# Nanobody substitutions against FixU

The target is the bacterial protein FixU, or possibly one domain of it: MKAMIRRSGVGLSIYMSKKDVEEPVVAVENEDLWGGFILVRNGWLLGLPDLPQGTRLPITVEAMKQPDQD

Starting nanobody, numbered sequentially along the chain: EVQLVESGGGLVQPGRSLTLSCAASGFTFSDYSMTWYRQAPGKQRELVAFIRDDLAIIADSVKGRFTISRDNAKNSIYLQMNSLRPEDTALYYCAATKDRGDVGESSIKYWGQGTQVTVSS

Folding the sequences together gives this model.
């Protein structure tokens, strides 16, 4: 899904234009974000692309919600 | 019969540590993502920590103080809580879901009964 990652207040947020919804990011796997998972307050676990360290925010990326495995 | 059994809660002074345990039975433990939630009186339940496979994530509100671990041989997860503060006072729940992309409350299939942690002078 396309998602904008940006600073909001003292933390990070993610804006999902398809839903016109902004949610805070409550946890990150990597402090530099890229190549890792983020956890959104709504419970979504999203994989971020492997972008260079120091990539400036805000930025719109393709974030990947991981599918279930059977 | 599925069971999630939390233990290790108690009354402690600020600055002290506790380790919570959650023992699971009745399902294939390795297939599930495991979560710690907490709920303080009058507050909404919030995710504290999440673990699956090779991925562990701690909520930013407790990062640096809490850690999560998993022992598949014992079908258990643990929450190590250090430098406890009065605001950590809550009922702590163990939870399980098979959903790999959504670990929110609506995706939780199994809940434990909870263990009380009280941090007070």
């Amino acid at each position: 899904m396309k998602a904008m990652i940006r600073r909001s207040g003292v933390g990070l947020s993610i804006y999902m234009s398809k839903k016109d919804v902004e949610e805070p990011v409550v946890a990150v796997e990597n402090e530099d974000l890229w190549g890792g998972f983020i956890l959104v307050r709504n419970g979504w676990l999203l994989g971020l692309p492997d972008l260079p360290q120091g990539t400036r925010l805000p930025i719109t990326v393709e974030a990947m919600k991981q599918p279930d495995q059977d | 019969e599925v069971q999630l059994v939390e233990s290790g809660g108690g009354l402690v002074q600020p600055g002290r540590s506790l380790t919570l345990s959650c023992a699971a039975s009745g399902f294939t433990f390795s297939d599930y993502s495991m979560t710690w939630y907490r709920q303080a009186p009058g507050k909404q339940r919030e995710l504290v920590a999440f673990i699956r496979d090779d991925l562990a994530i701690i909520a930013d509100s407790v990062k640096g103080r809490f850690t999560i671990s998993r022992d598949n041989a014992k079908n258990s997860i643990y929450l190590q809580m250090n430098s406890l503060r009065p605001e950590d006072t809550a009922l702590y729940y163990c939870a399980a879901t098979k959903d790999r992309g959504d670990v929110g409350e609506s995706s939780i299939k199994y809940w434990g009964q909870g263990t009380q942690v009280t941090v007070s002078s």

Every structure and binding outcome described here is computed rather than measured.

## Round 1: R52M and R100K

The starting nanobody is the first template, the best design so far. Its R52 (CDR2) hydrogen-bonds to target Q66, while its R100 (CDR3) makes a backbone hydrogen bond to target D68 and rests against Q69. Is binding diminished in the R52M/R100K variant?

Result: Yes, predicted binding is diminished. No reliable pose emerges, so the contacts cannot explain why. The template stays.

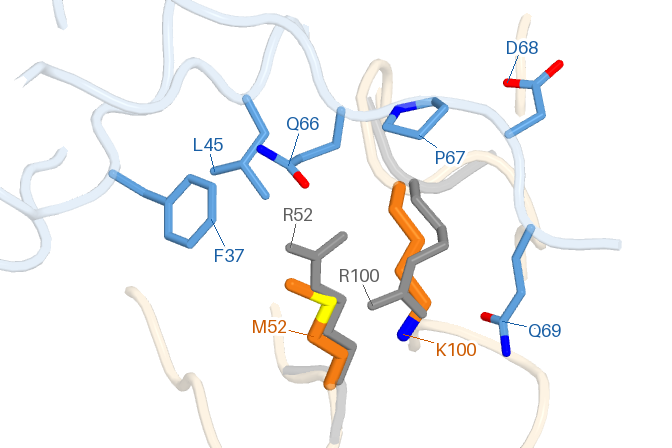
R52M and R100K with target Q66, D68 and Q69, showing old side chains in gray, new ones in orange and target residues in blue. The close-ups each come from a single predicted structure, whose polar contacts are dashed; only those that persist from model to model count as bonds in the text.

## Round 2: F50R

Binder F50 (CDR2) lies against target L45. Could F50R weaken the interaction?

Result: Yes, it is predicted to weaken it greatly, leaving no credible complex. A charged side chain probably suits this nonpolar strand residue poorly.

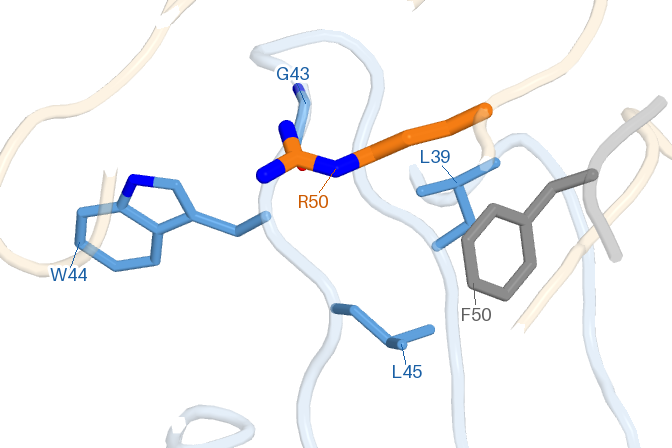
F50R with target L39, W44 and L45.

## Round 3: D99N and R100P

In CDR3, binder D99 sits near target D68, another negative charge, and binder R100 touches target D68 and Q69. Would the D99N/R100P variant bind less well than the template?

Result: No, it is predicted to bind better, and becomes the template. Binder N99 contacts and hydrogen-bonds to target D68, and binder P100 meets target Q66 and Q69, although binder R52 loses its hydrogen bond. Relief of charge repulsion may help, but neither substitution is tested alone.

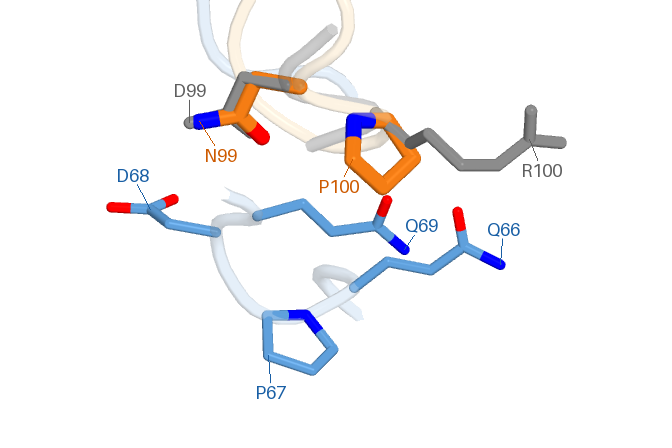
D99N and R100P with target Q66, P67, D68 and Q69.

## Round 4: R52Y

Binder R52 now only grazes target F37, L45 and Q66. What is the expected binding outcome of R52Y?

Result: Probably much diminished binding, with no dependable pose. Arginine's light contacts do not explain so large a loss.

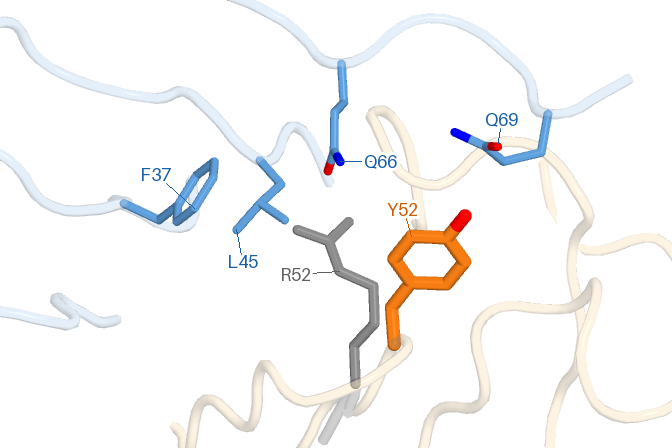
R52Y with target F37, L45, Q66 and Q69.

## Round 5: N99F and G104L

Binder N99 hydrogen-bonds to target D68, and binder G104, also in CDR3, brushes target N42 and G43. Would N99F with G104L disrupt binding?

Result: Yes, modelled binding is severely disrupted, and the nanobody's placement is uncertain. A phenylalanine side chain cannot replace that hydrogen bond, though either substitution could be responsible.

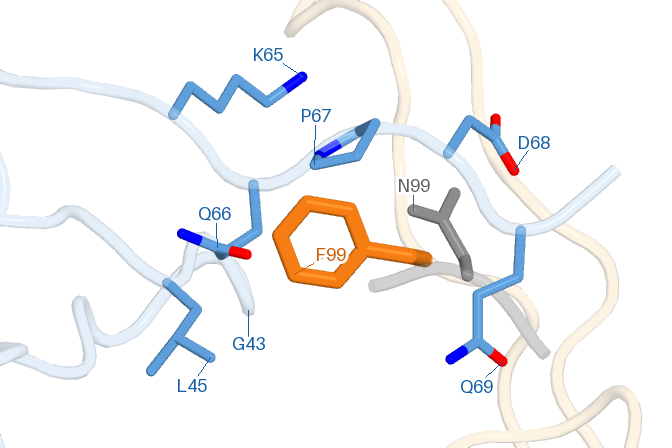
N99F with target Q66, P67, D68 and Q69.

## Round 6: G104Q

Binder G104, in faint contact with target N42 and G43, now changes alone. Is binding diminished in the G104Q variant?

Result: Yes, predicted binding falls sharply, with no trustworthy pose. The loop may need glycine's small size or backbone freedom, which would also fit round 5.

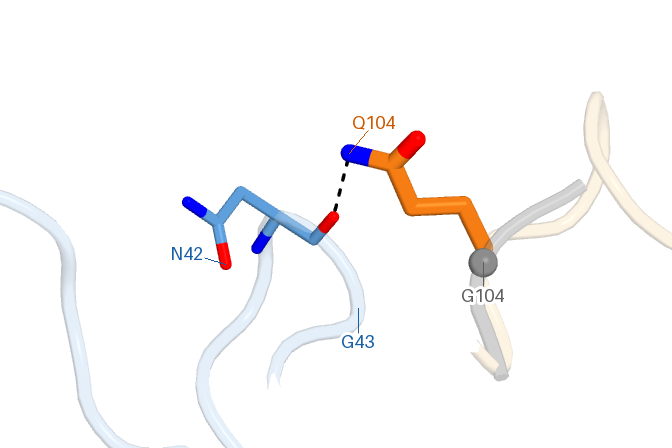
G104Q with target N42 and G43.

## Round 7: N99D and D102S

Binder N99 bonds to target D68. Binder D102 (CDR3) leans on target W44, close to the like charge of target D68. Could N99D with D102S weaken the interaction?

Result: Yes, a large weakening is predicted, and no reliable complex forms. N99D plausibly restores repulsion with target D68, but the serine's share is unknown.

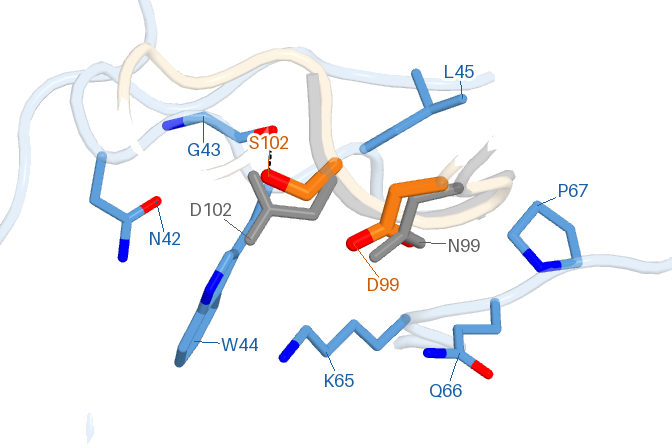
N99D and D102S with target G43, W44, L45 and Q66.

## Round 8: L55H and G101A

Binder L55 (CDR2) touches target E29 and F37, while binder G101 (CDR3) shares a backbone hydrogen bond with target L45. Would the L55H/G101A variant bind less well than the template?

Result: Yes, it is predicted to bind far less well. Without a credible pose, the cause remains open. The round 3 design is still the template.

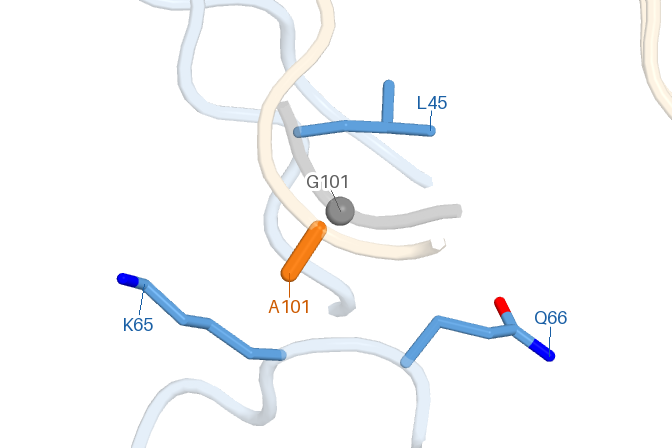
G101A with target L45, K65 and Q66.

## Round 9: L55R, I57L and D102N

Binder L55 contacts target E29 and F37, binder I57 (CDR2) touches target A27, and binder D102 sits against target W44, near D68. What is the expected binding outcome of L55R, I57L and D102N together?

Result: Probably improved binding, and all three enter the template. Binder R55 keeps leucine's contacts and adds a salt bridge to target E29. Binder L57 reaches across target A27 to E29, F37 to L39, and L45, while binder N102 meets target G43. Binder I58 gains a backbone hydrogen bond with target V28, although binder K63 loses its bonds to target V28 and E31. Better charge matching and fuller nonpolar packing may both contribute.

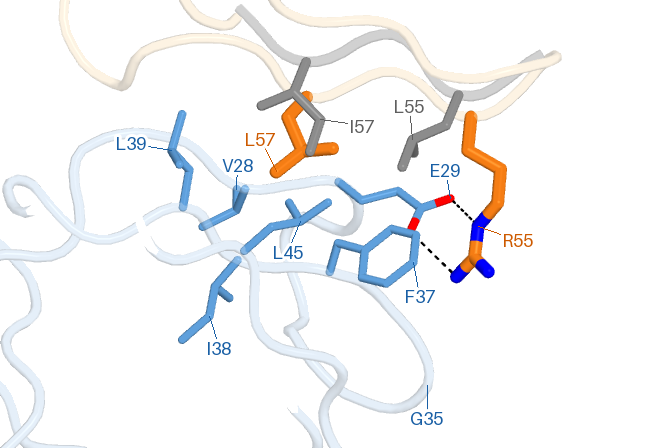
L55R and I57L with target E29, F37, L39 and L45.

## Round 10: N102D

Binder N102 rests against target G43. Would reverting it with N102D disrupt binding?

Result: Yes, computed binding is weaker. Binder D102 returns to target W44, binder I58 loses its backbone bond, and binder V103 leaves target L39, although binder K63 regains its salt bridge. This isolates a benefit of asparagine, perhaps because it brings no negative charge toward target D68.

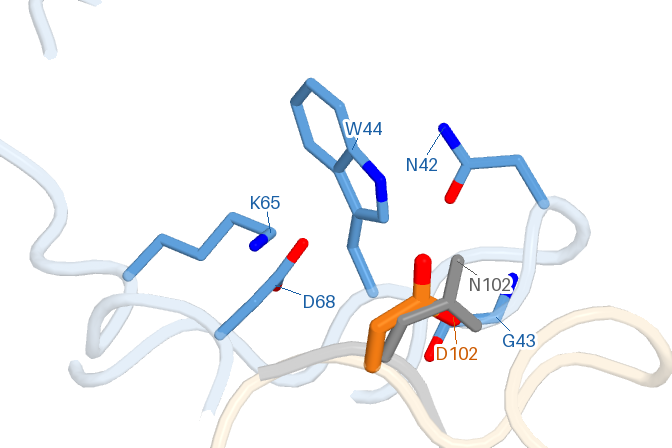
N102D with target G43, W44 and D68.

## Round 11: G101I

Binder G101 pairs backbone to backbone with target L45. Is binding diminished in the G101I variant?

Result: Yes, predicted binding is greatly diminished, and no dependable pose appears. Isoleucine may fit poorly in this loop arrangement, but there are no contacts to confirm that.

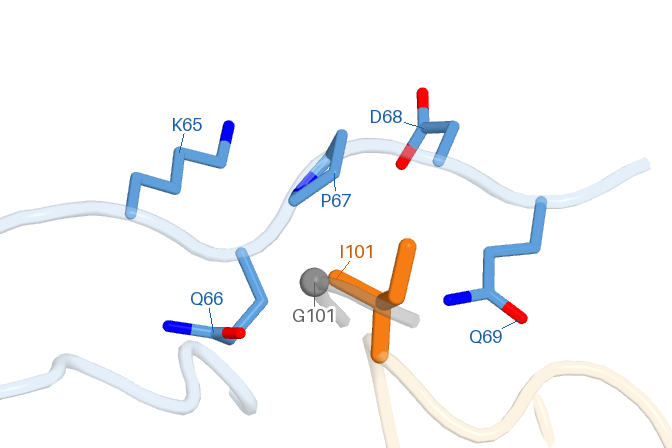
G101I with target K65 through Q69.

## Round 12: F50I and R55N

Binder F50 contacts target L45, and binder R55 pairs with target E29 while lying against F37. Could F50I with R55N weaken the interaction?

Result: Yes, it is expected to weaken it greatly. Binder I50 scarcely reaches target L45, and binder N55 offers target E29 a hydrogen bond instead of a salt bridge. Binder L57 also loses target F37, I38 and L39. Looser packing and the missing charge pair could both matter.

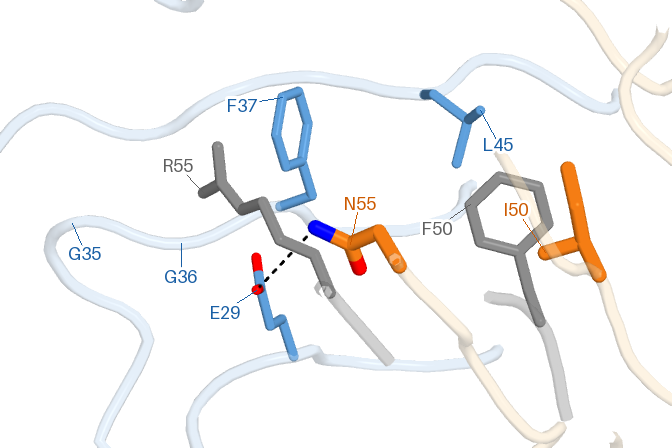
F50I and R55N with target E29, F37 and L45.

## Round 13: L57M and N102T

Binder L57 covers the target strands around A27, F37 and L45, and binder N102 touches target G43. Would the L57M/N102T variant bind less well than the template?

Result: Yes, far less well in the prediction. Binder T102 still touches target G43, but binder M57 misses target A27, I38 and L39. Leucine's branched shape may fill this patch better, though threonine could share the blame.

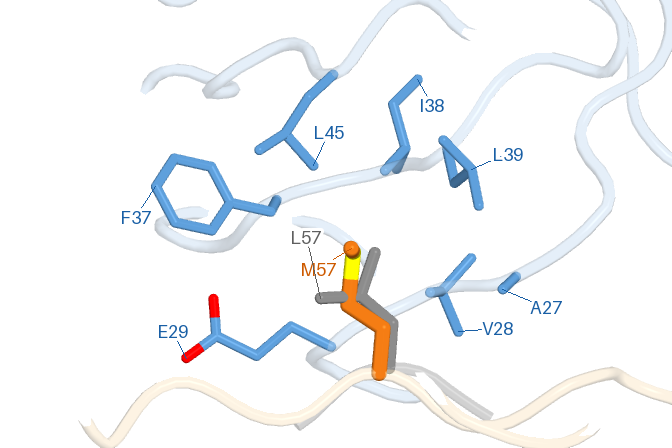
L57M with target A27, F37, I38, L39 and L45.

## Round 14: R55W and G101E

Binder R55 forms the salt bridge to target E29, and binder G101 bonds to the backbone of target L45. What is the expected binding outcome of R55W with G101E?

Result: Probably much diminished binding. Binder W55 hydrogen-bonds to target E29 and touches F37 and L45. Binder E101 keeps the backbone bond and meets target W44, K65 and Q66. However, the salt bridge disappears and binder L57 loses target A27, V28 and F37, which may outweigh the additions.

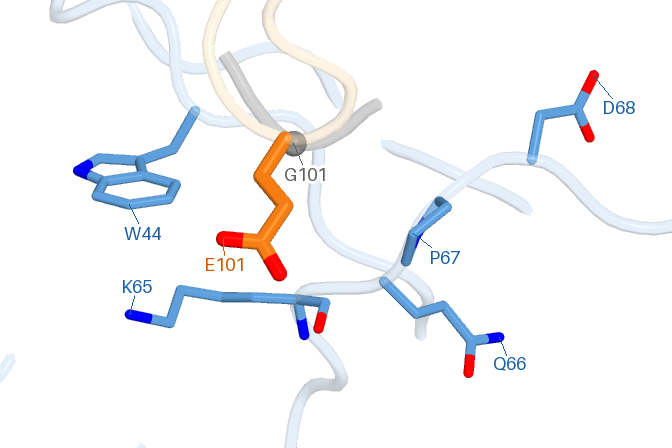
G101E with target W44, K65, Q66 and D68.

## Round 15: G101V

The template is still the round 9 design, whose G101 hydrogen-bonds to target L45. Would G101V disrupt binding?

Result: No, it enhances predicted binding and joins the template. The pose shifts, and binder V101 gives up that bond, only skimming target N42, G43 and D68. Binder D31 and S33 (CDR1) gain hydrogen bonds to target Q69, while framework L47 and D60 lose interactions with target L39 and V26, respectively. The gain seems to come from repositioning. The contacts do not explain why isoleucine fares so differently.

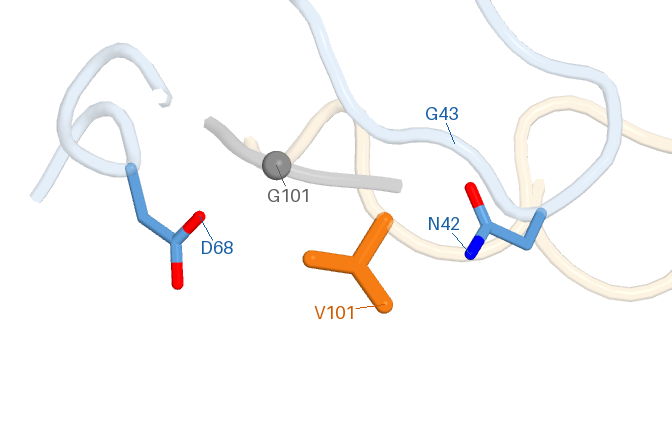
G101V with target N42, G43 and D68, the old binder overlaid on the new pose.

## Round 16: N102D

In this pose, binder N102 shares a backbone hydrogen bond with target N42. Is binding diminished in the N102D variant?

Result: Yes, predicted binding drops steeply. Binder D102 hardly contacts target N42 and G43, the CDR1 bonds to target Q69 vanish, and binder V101 pairs with the backbone of target L45. This suggests a slide back toward the earlier pose, and again favors the neutral amide.

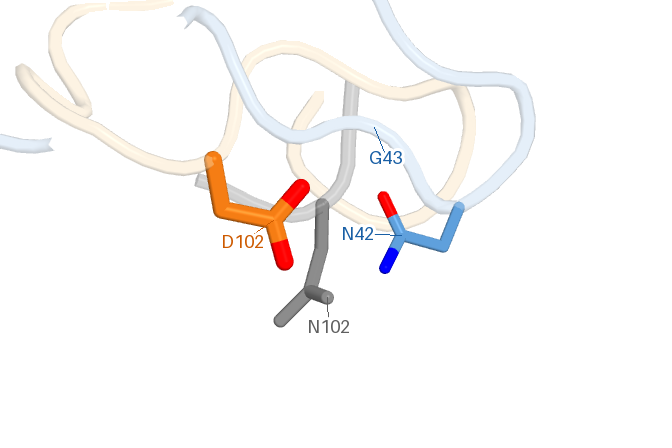
N102D with target N42 and G43, the old binder overlaid on the new pose.

## What FixU wants from a binder

The best design overall is that of round 15, carrying L55R, I57L, D99N, R100P, G101V and D102N. It is predicted to bind far better than the start, with moderate confidence in its interface.

Its sequence: EVQLVESGGGLVQPGRSLTLSCAASGFTFSDYSMTWYRQAPGKQRELVAFIRDDRALIADSVKGRFTISRDNAKNSIYLQMNSLRPEDTALYYCAATKNPVNVGESSIKYWGQGTQVTVSS

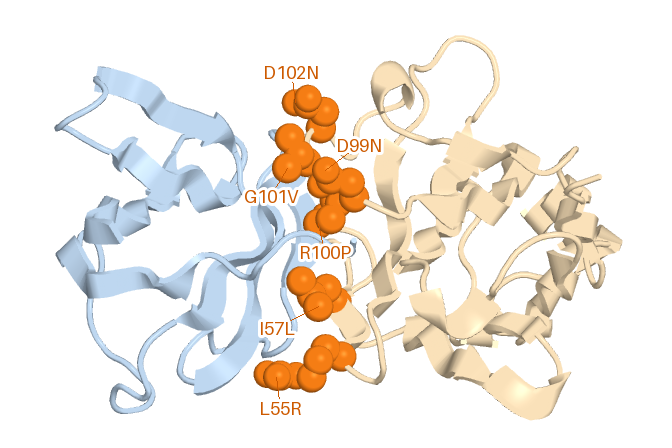
The final complex, with the target pale blue, the binder pale orange and side chains that differ from the start as orange spheres.

The predictions favor nonpolar CDR2 side chains on the target's strands: aromatic F50 and branched L57 together cover target F37, L39 and L45. Beside them, positive binder R55 pairs with target E29, and the backbone of binder I58 bonds to target V28. Binder D31, S33, R52 and K98 gather around target Q69.

In CDR3, the predictions favor neutral asparagines at 99 and 102, facing target D68 and N42, with proline at 100, valine at 101 and glycine at 104. Support for binder R55, L57, N99 and P100 comes only from combined substitutions.

They disfavor aspartate at binder position 102 and probably 99, arginine at 50, tyrosine at 52, isoleucine at 101 and bulky side chains at 104, as well as changes that draw binder L57 away from its nonpolar patch.